# Nanobody mutations against 2-isopropylmalate synthase

The target is 2-isopropylmalate synthase from Streptococcaceae: MVENPEGFHFDDLQLQTHADNDIEALVSLANMDGEKVEFNATGQGSVEAIFNAIDKFFNQSVRLVSYTIDAVTDGIDTQDRVLVTVENRDTETIFNAAGLDFDVLKASAIAYINANTFVQKENAGAVFLTTICLVCKGEGYGKENSSSSRRRNWPRNHGGWFRSSGGSS

The starting nanobody, numbered sequentially along its chain, is: QVKLEESGGGLVQAGRSLRLSCAASEHTDSIGLMGWFRQAPGKERESVAVIVLRSGRTSYADSVKGRFTISRDNAKKTLYLQMNSLKPEDTAVYYCAAKYLRDIGYSSWGQGTQVTVSS

Here is the predicted structure of the unmutated complex.
């Protein structure tokens, strides 16, 4: 297990509409040490601009397979859950990731950052299932949005210590 | 499944170098990643260096960056780990491993080669 693979997470999002109707997204990411990086991109819509900016940060060969929005609570204060499925084009591995926020665009950024983080960890040699799922059968991939202050019934990598060696397999 | 055989380990003084080799058998066409892992006594096995075969991109553990270099020779079907400026903390059994396309885990492992770094 690599002790500290790249550990940048979603920090902030700014959007601006230009006169030609293009959207500019400025996505901010931060690591555990409080270092921040920002990337901007444009798109014809907000999600496209956000994902284009995130692609600049990760700079890796990823294909978006699916994008789904699901509201997890009823009423005025609904949090949105965004589910993103990506393919690592170099390994052809499929990763699912999620993001939760009251702002669906922030949830989208969180989900896509988490999905790209799985790809980044794979390319760096992370061993996901050997550590995670002698017990849990592969549910709860990744610890994206694993803030325990959220009251969602989210599948988590709870029983999975992040990893142990798969070398005896 | 590919068969992997490591060589090049041994006893070496701190500050010196070793080069590990991993010979791969047939069945290499569907491999997506190859890497070196190590396990010291009483510790979990950890990733040391990985190469993404399709792109050639490499990744290293922080503890070995700038000292270790992973490389490959496609004609010989051999993966290398050049280990420079060795430290006693690098003492471990080193394993070569391969991960097939579309797999989520490393399914092919060598038997390992011991590296011991004396002060």
């Amino acid at each position: 297990m690599v002790e500290n693979p790249e550990g940048f997470h979603f920090d902030d999002l700014q959007l601006q509409t230009h006169a030609d109707n293009d959207i500019e997204a400025l996505v901010s990411l931060a690591n555990m040490d409080g270092e921040k990086v920002e990337f901007n991109a444009t798109g014809q819509g907000s999600v496209e601009a956000i994902f284009n900016a995130i692609d600049k940060f990760f700079n890796q060969s990823v294909r978006l397979v699916s994008y789904t929005i699901d509201a997890v609570t009823d009423g005025i204060d609904t949090q949105d859950r965004v589910l993103v499925t990506v393919e690592n084009r170099d390994t052809e591995t499929i990763f699912n990731a999620a993001g939760l926020d009251f702002d669906v665009l922030k949830a989208s950024a969180i989900a896509y950052i988490n999905a790209n983080t799985f790809v980044q960890k794979e390319n760096a040699g992370a061993v996901f299932l050997t550590t995670i799922c002698l017990v849990c059968k592969g549910e709860g991939y990744g610890k994206e949005n694993s803030s325990s202050s959220r009251r969602r019934n989210w599948p988590r990598n709870h029983g999975g210590w992040f990893r142990s060696s798969g070398g005896s397999s | 499944q590919v068969k992997l055989e490591e060589s090049g380990g041994g006893l070496v003084q701190a500050g010196r170098s070793l080069r590990l080799s991993c010979a791969a058998s047939e069945h290499t066409d569907s491999i997506g990643l190859m890497g070196w892992f190590r396990q010291a006594p009483g510790k979990e096995r950890e990733s040391v260096a990985v190469i993404v075969l399709r792109s050639g991109r490499t990744s290293y553990a922080d503890s070995v960056k700038g000292r270790f270099t992973i490389s490959r020779d496609n004609a010989k079907k051999t993966l290398y780990l050049q280990m420079n400026s060795l430290k006693p903390e690098d003492t471990a059994v080193y394993y070569c491993a391969a991960k097939y396309l579309r797999d989520i885990g490393y399914s092919s492992w060598g038997q390992g080669t011991q590296v011991t770094v004396s002060s």

All structures and binding effects described here come from computation, not from experiment.

## Candidate 1: L33E + L101F

L33E + L101F is predicted to bind far more weakly than the starting design, which remains the running best. Originally, the binder's Leu33 (CDR1) lies against target Thr91 and Glu122, and its Leu101 (CDR3) against Thr91 and Glu92. The candidate has no reliable pose. Glu33 would put a negative charge beside Glu122, a plausible source of repulsion, although the two mutations are not separated.

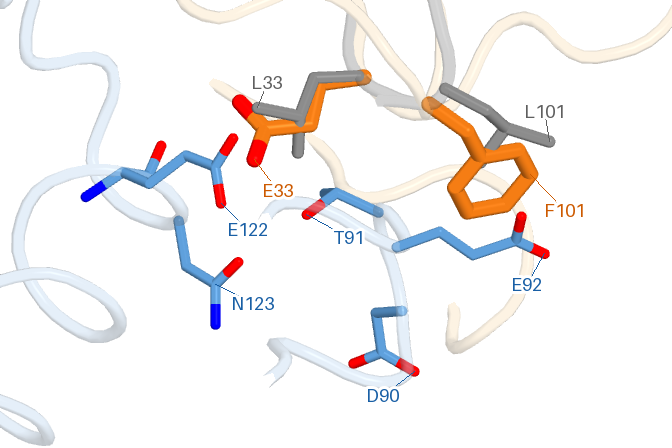
L33E and L101F overlaid on the earlier pose near target Thr91, Glu92 and Glu122, with old side chains gray, new ones orange and target residues blue. These views use one predicted model apiece and draw its polar contacts as dashes; the discussion ignores those that don't recur across predictions.

## Candidate 2: R54V + D103S

With R54V + D103S, the nanobody is predicted to bind much more weakly, and no convincing complex emerges. Binder Arg54 (CDR2) normally hydrogen-bonds to the target's Arg89 backbone, rests on Asp90 and forms a salt bridge with Glu92. Valine has neither the reach nor the charge for this. Binder Asp103 bonds to target Thr93 through its backbone, which serine retains, so losing arginine is the likelier problem.

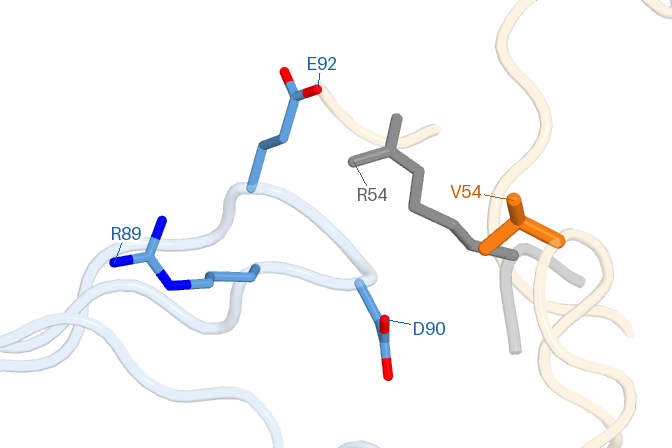
R54V overlaid on the earlier pose, with target Arg89, Asp90 and Glu92.

## Candidate 3: S59Y + Y106Q

S59Y + Y106Q is predicted to bind about as tightly as the running best and is not kept. In CDR2, Tyr59 sits against target Asn123 and Ala124 but lacks serine's hydrogen bond to the Asn123 backbone. In CDR3, Gln106 gives up tyrosine's contacts with target Gly125 and Val127.

As the pose shifts, binder Leu33 and Phe37 reach target Phe128, and Phe37 also meets Leu129. Meanwhile, binder Ser47 loses its hydrogen bond to Ala124, and Lys99 its bonds to Thr93 and Glu122. New nonpolar packing may be offsetting the polar losses.

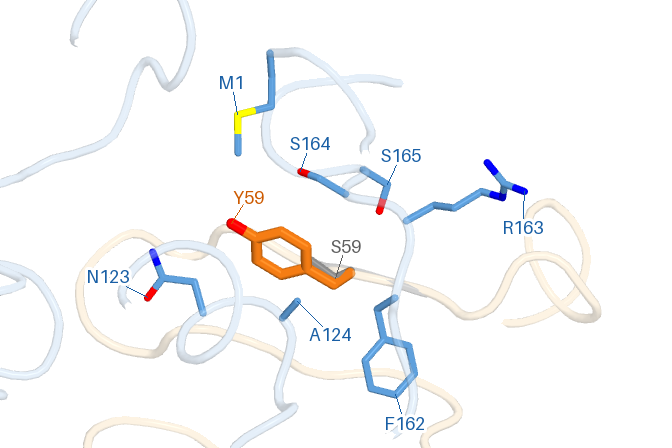
S59Y beside target Asn123 and Ala124, with the old binder overlaid on the new pose.

## Candidate 4: G32A + V52I

The nanobody carrying G32A + V52I is predicted to bind more tightly and becomes the running best. In CDR1, Gly32 has no lasting target contact, whereas the methyl group of Ala32 reaches target Thr91. In CDR2, Ile52 keeps valine's partners, target Asp90 and Asn123, with one more carbon. Both small additions may improve the fit, but the pose also changes, and neither can take the credit alone. Subsequent candidates carry both.

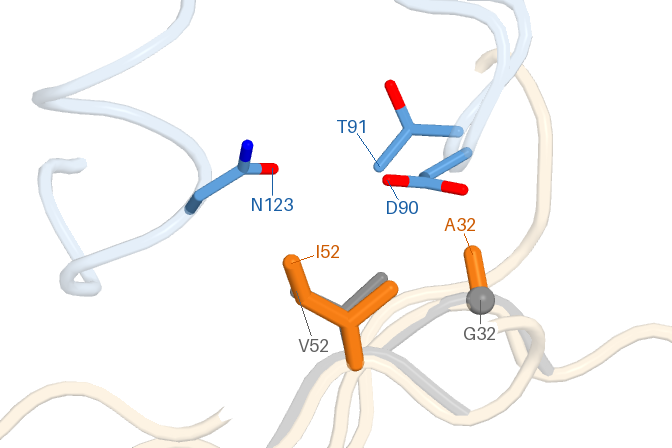
G32A and V52I near target Asp90, Thr91 and Asn123, with the old binder overlaid on the new pose.

## Candidate 5: R54W + A97L

R54W + A97L is predicted to bind far more weakly than the new running best and yields no dependable pose. Tryptophan is large, but it cannot replace the salt bridge from binder Arg54 to target Glu92. Binder Ala97 makes no regular target contact, though leucine there could disturb the base of CDR3. A second loss involving Arg54 suggests that its charge matters.

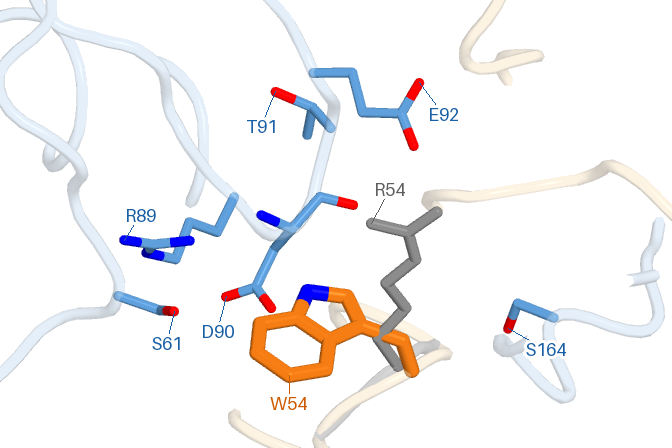
R54W overlaid on the earlier pose, with target Arg89, Asp90 and Glu92.

## Candidate 6: R102H + S108Q

This pair, R102H + S108Q, is also predicted to bind much more weakly. The pose shifts, yet the binder's His102 preserves the backbone hydrogen bond to target Thr91 and still lies against Glu92. What changes is that arginine's salt bridge to Glu92 becomes a hydrogen bond from a largely neutral histidine. Binder position 108 has no stable contact before or after, which points toward the lost charge.

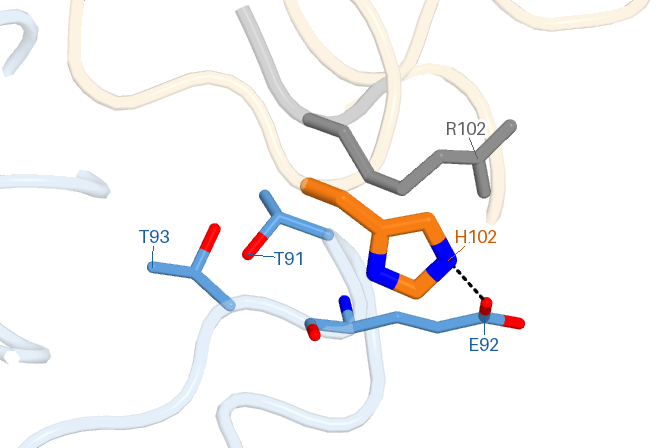
R102H with target Thr91, Glu92 and Thr93.

## Candidate 7: I31F + L33H

After I31F + L33H, the binder is predicted to bind far more weakly and cannot be placed with confidence. Its Ile31 only grazes target Gly160 and Trp161, while its Leu33 sits firmly against Thr91 and Glu122. A rigid, polar histidine may fit poorly in leucine's place, although the bulk of Phe31 could also disrupt CDR1.

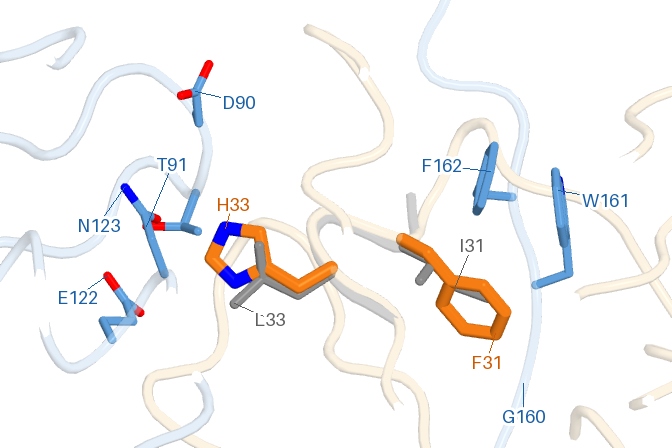
I31F and L33H overlaid on the earlier pose, with target Thr91, Glu122 and Trp161.

## Candidate 8: T28R + L101I

T28R + L101I is predicted to bind with essentially unchanged strength, so the running best stands. Binder Ile101 covers target Thr91 and Glu92 just as leucine does. Arg28 drops threonine's contacts with target Trp161 and Phe162, and in the shifted pose binder Ala24 and Met34 also leave Trp161. Contacts with this part of the target therefore appear dispensable.

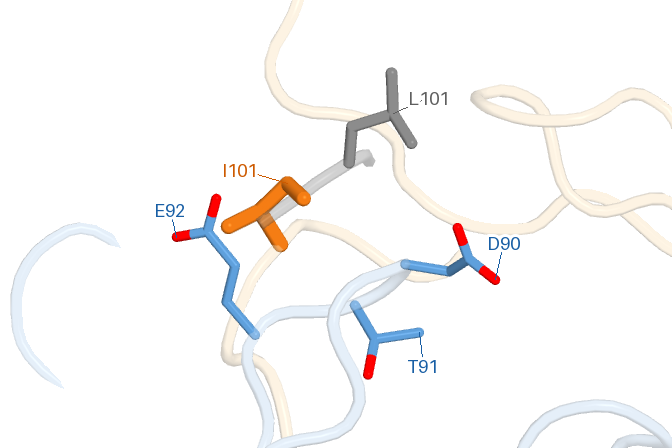
L101I with target Asp90, Thr91 and Glu92.

## Candidate 9: I52Y + L101R

The I52Y + L101R candidate is predicted to bind much more weakly, with no trustworthy pose. Tyrosine may be too large for the space that binder Ile52 occupies against target Asp90 and Asn123. Arg101 might seem a good partner for target Glu92, but it replaces a nonpolar side chain covering Thr91 and Glu92 and adds charge next to binder Arg102. Either mutation could be responsible.

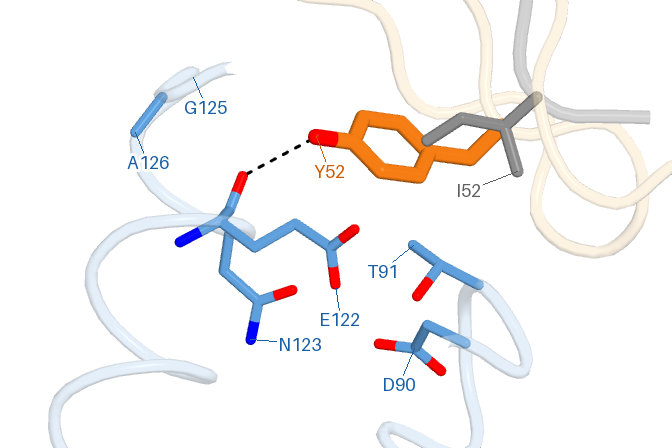
I52Y with target Asp90, Thr91 and Asn123.

## Candidate 10: T28R + D103P

Combining T28R + D103P gives a design that is predicted to bind more weakly. Binder Arg28 again leaves target Trp161 and Phe162. Asp103 only brushes target Thr93 and Glu122 in the running best, and Pro103 loses even that in an altered pose. Since T28R is tolerated in candidate 8, proline is the stronger suspect, perhaps because it constrains the CDR3 backbone.

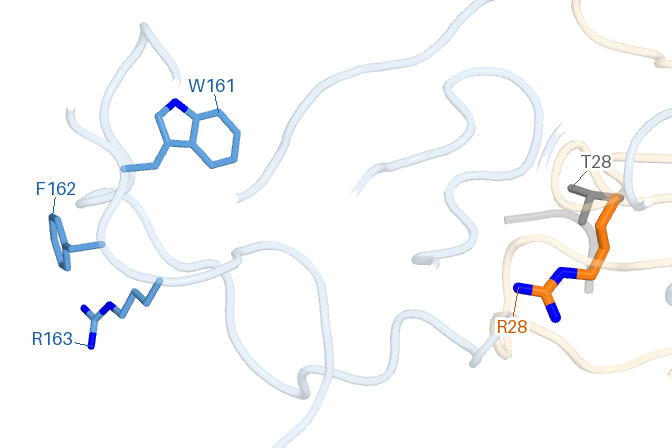
T28R with target Trp161, Phe162 and Arg163.

## Candidate 11: D29N + S55P

D29N + S55P is predicted to bind far more weakly, and its placement is uncertain. Binder Asp29 is only marginally in contact with target Phe162, as is Ser55 with Asp90, so the contacts do not explain the result. Proline might distort the CDR2 turn that presents the neighboring Arg54.

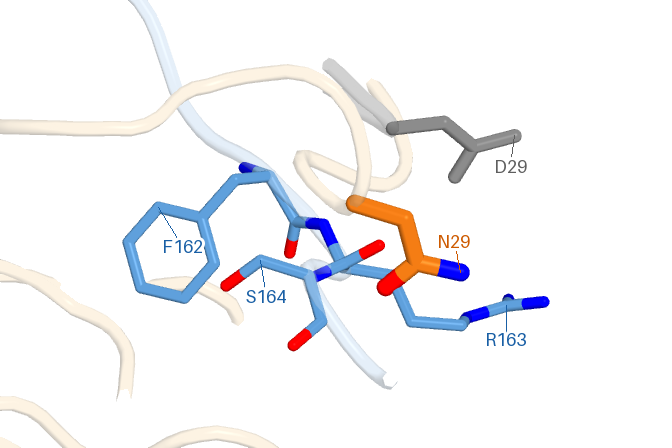
D29N overlaid on the earlier pose, with target Phe162, Arg163 and Ser164.

## Candidate 12: L53I + K99T

With L53I + K99T, the design is predicted to bind much more weakly and finds no credible pose. Binder Leu53 has no persistent target contact. Lys99, in CDR3, lies along target Glu122 and forms a salt bridge with it. Threonine is too short and uncharged to do the same, making K99T the more obvious suspect.

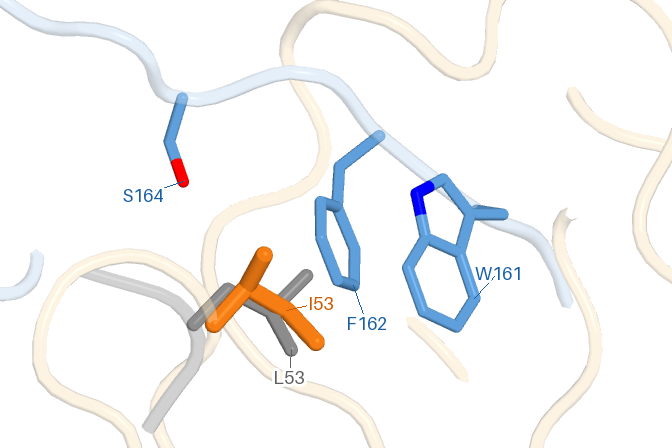
L53I overlaid on the earlier pose, with target Trp161, Phe162 and Ser164.

## Candidate 13: A98H + D103L

The nanobody with A98H + D103L is predicted to bind more weakly. In a different pose, its His98 gains a faint contact with target Phe128, while Leu103 loses aspartate's light contacts with Thr93 and Glu122. Such minor changes explain little. As in candidate 10, the cost may lie in the shape of CDR3.

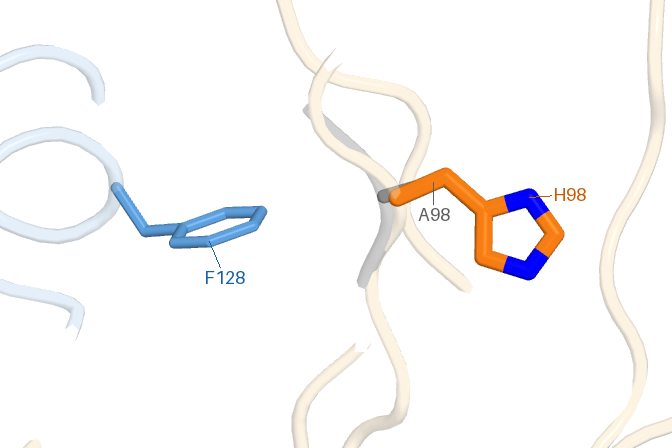
A98H near target Phe128, with the old binder overlaid on the new pose.

## Candidate 14: S107H + S108N

S107H + S108N is predicted to bind neither more tightly nor more weakly, and is set aside. Although the pose differs, these two binder positions at the end of CDR3 form no consistent target contact with either the old or the new side chains. That fits their tolerance of this polar pair.

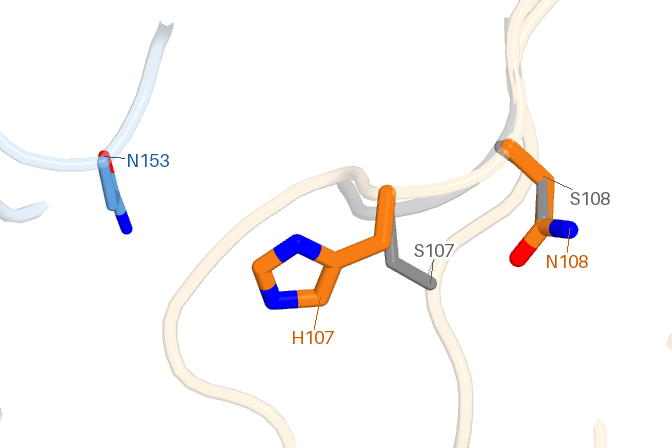
S107H and S108N with target Asn153, the old binder overlaid on the new pose.

## Candidate 15: K99S + I104A

Once K99S + I104A is introduced, the nanobody is predicted to bind far more weakly and lacks a well-defined pose. Both mutations shorten side chains that touch the target. Ser99 cannot supply lysine's salt bridge to target Glu122, and Ala104 offers much less surface than isoleucine for packing against target Phe128. The result echoes candidate 12, though both losses may contribute.

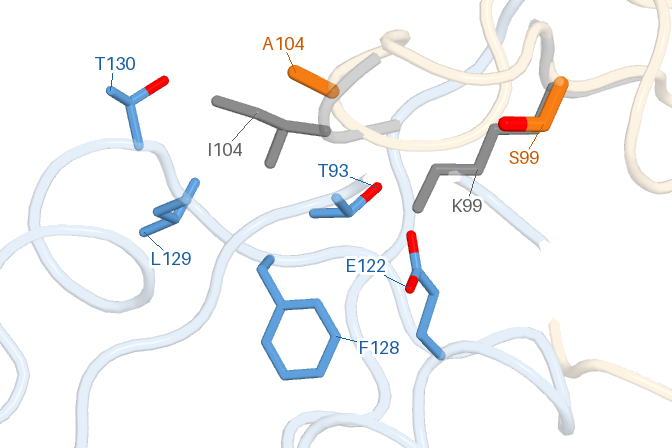
K99S and I104A overlaid on the earlier pose, with target Thr93, Glu122 and Phe128.

## Candidate 16: R102Y + S107E

R102Y + S107E is predicted to bind much more weakly, again without a reliable pose. Tyrosine removes the charge that binder Arg102 presents to target Glu92. Position 107 makes no regular contact and accepts histidine in candidate 14, so the missing salt bridge is the simpler explanation, though the added negative charge may also matter.

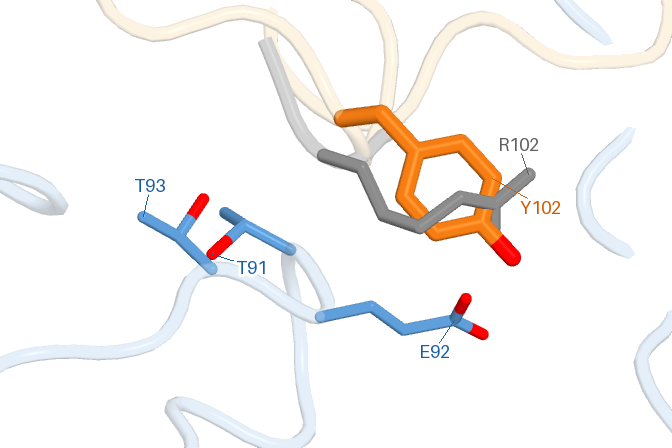
R102Y overlaid on the earlier pose, with target Thr91, Glu92 and Thr93.

## Candidate 17: L101I + R102E

The L101I + R102E design is predicted to bind far more weakly, and no convincing pose results. Binder Ile101 maintains the packing on target Thr91 and Glu92 in candidate 8, which directs suspicion to R102E. Reversing that charge would turn attraction to Glu92 into repulsion, consistent with the losses accompanying histidine and tyrosine here.

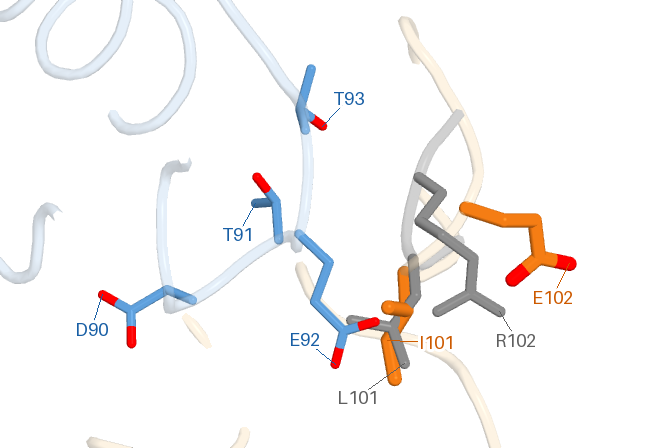
L101I and R102E overlaid on the earlier pose, with target Thr91, Glu92 and Thr93.

## Candidate 18: L101F + I104Y

L101F + I104Y is predicted to bind more tightly and becomes the running best. Binder Phe101 keeps leucine's partners, target Thr91 and Glu92, suggesting that Glu33 is the main problem in candidate 1.

The larger change is at binder position 104, where isoleucine simply rests on target Phe128. In the new pose, Tyr104 lies along the target strand at Thr93, Ile94 and Phe95, hydrogen-bonds to the Ile94 backbone, and forms a backbone-to-backbone hydrogen bond with Phe128. A broad ring with a polar tip suits a strand offering both packing surface and backbone partners. Tyr104 is the likelier source of the gain, but it is never tested alone.

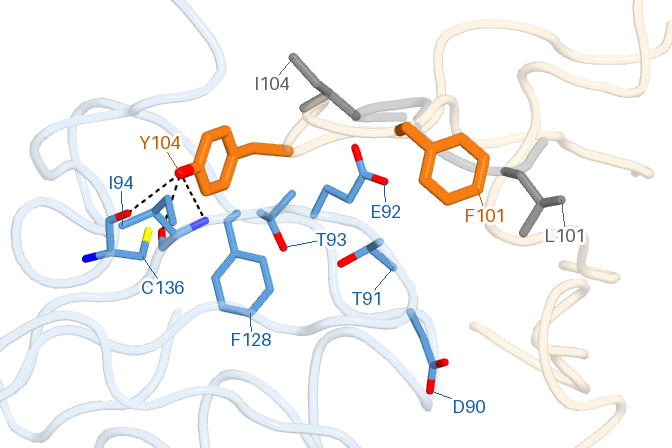
L101F and I104Y with target Thr91, Glu92, Thr93, Ile94 and Phe128.

## The final design

The best design overall carries G32A + V52I + L101F + I104Y. It has a confidently modelled interface and is predicted to bind far more tightly than the starting nanobody.

Its sequence is: QVKLEESGGGLVQAGRSLRLSCAASEHTDSIALMGWFRQAPGKERESVAVIILRSGRTSYADSVKGRFTISRDNAKKTLYLQMNSLKPEDTAVYYCAAKYFRDYGYSSWGQGTQVTVSS

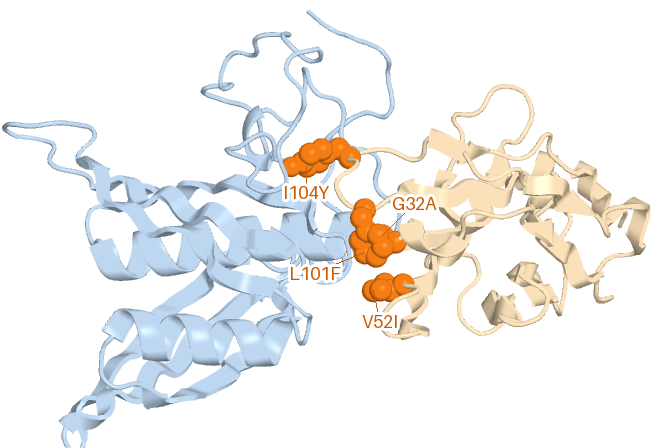
The whole final complex, with the target pale blue, the binder pale orange and side chains that differ from the start as orange spheres.

## What this target wants from a binder

The predictions favor long, positively charged side chains facing the target's glutamates: binder Arg54 and Arg102 for Glu92, and Lys99 for Glu122. Every candidate replacing one of these is predicted to bind far more weakly, though each also carries a second mutation.

Around those salt bridges, the models prefer nonpolar packing against the target's Asp90 to Glu92 stretch and Glu122 to Asn123 helix segment. That means a small alanine at binder position 32, leucine at 33, isoleucine at 52, and a hydrophobic residue such as phenylalanine at 101. At 104, they favor tyrosine, which both packs and hydrogen-bonds along the Thr93 to Phe95 strand. Binder Ser47 and Arg57 add hydrogen bonds to the target backbone at Ala124 and Asn59. Binder Asp62 remains near the like-charged target Glu6, an untested possible weakness.

The predictions argue against removing the three positive charges or placing acidic residues opposite Glu92 and Glu122. More tentatively, they disfavor polar residues at binder position 33, a bulky ring at 52, proline at 55, and replacing Asp103.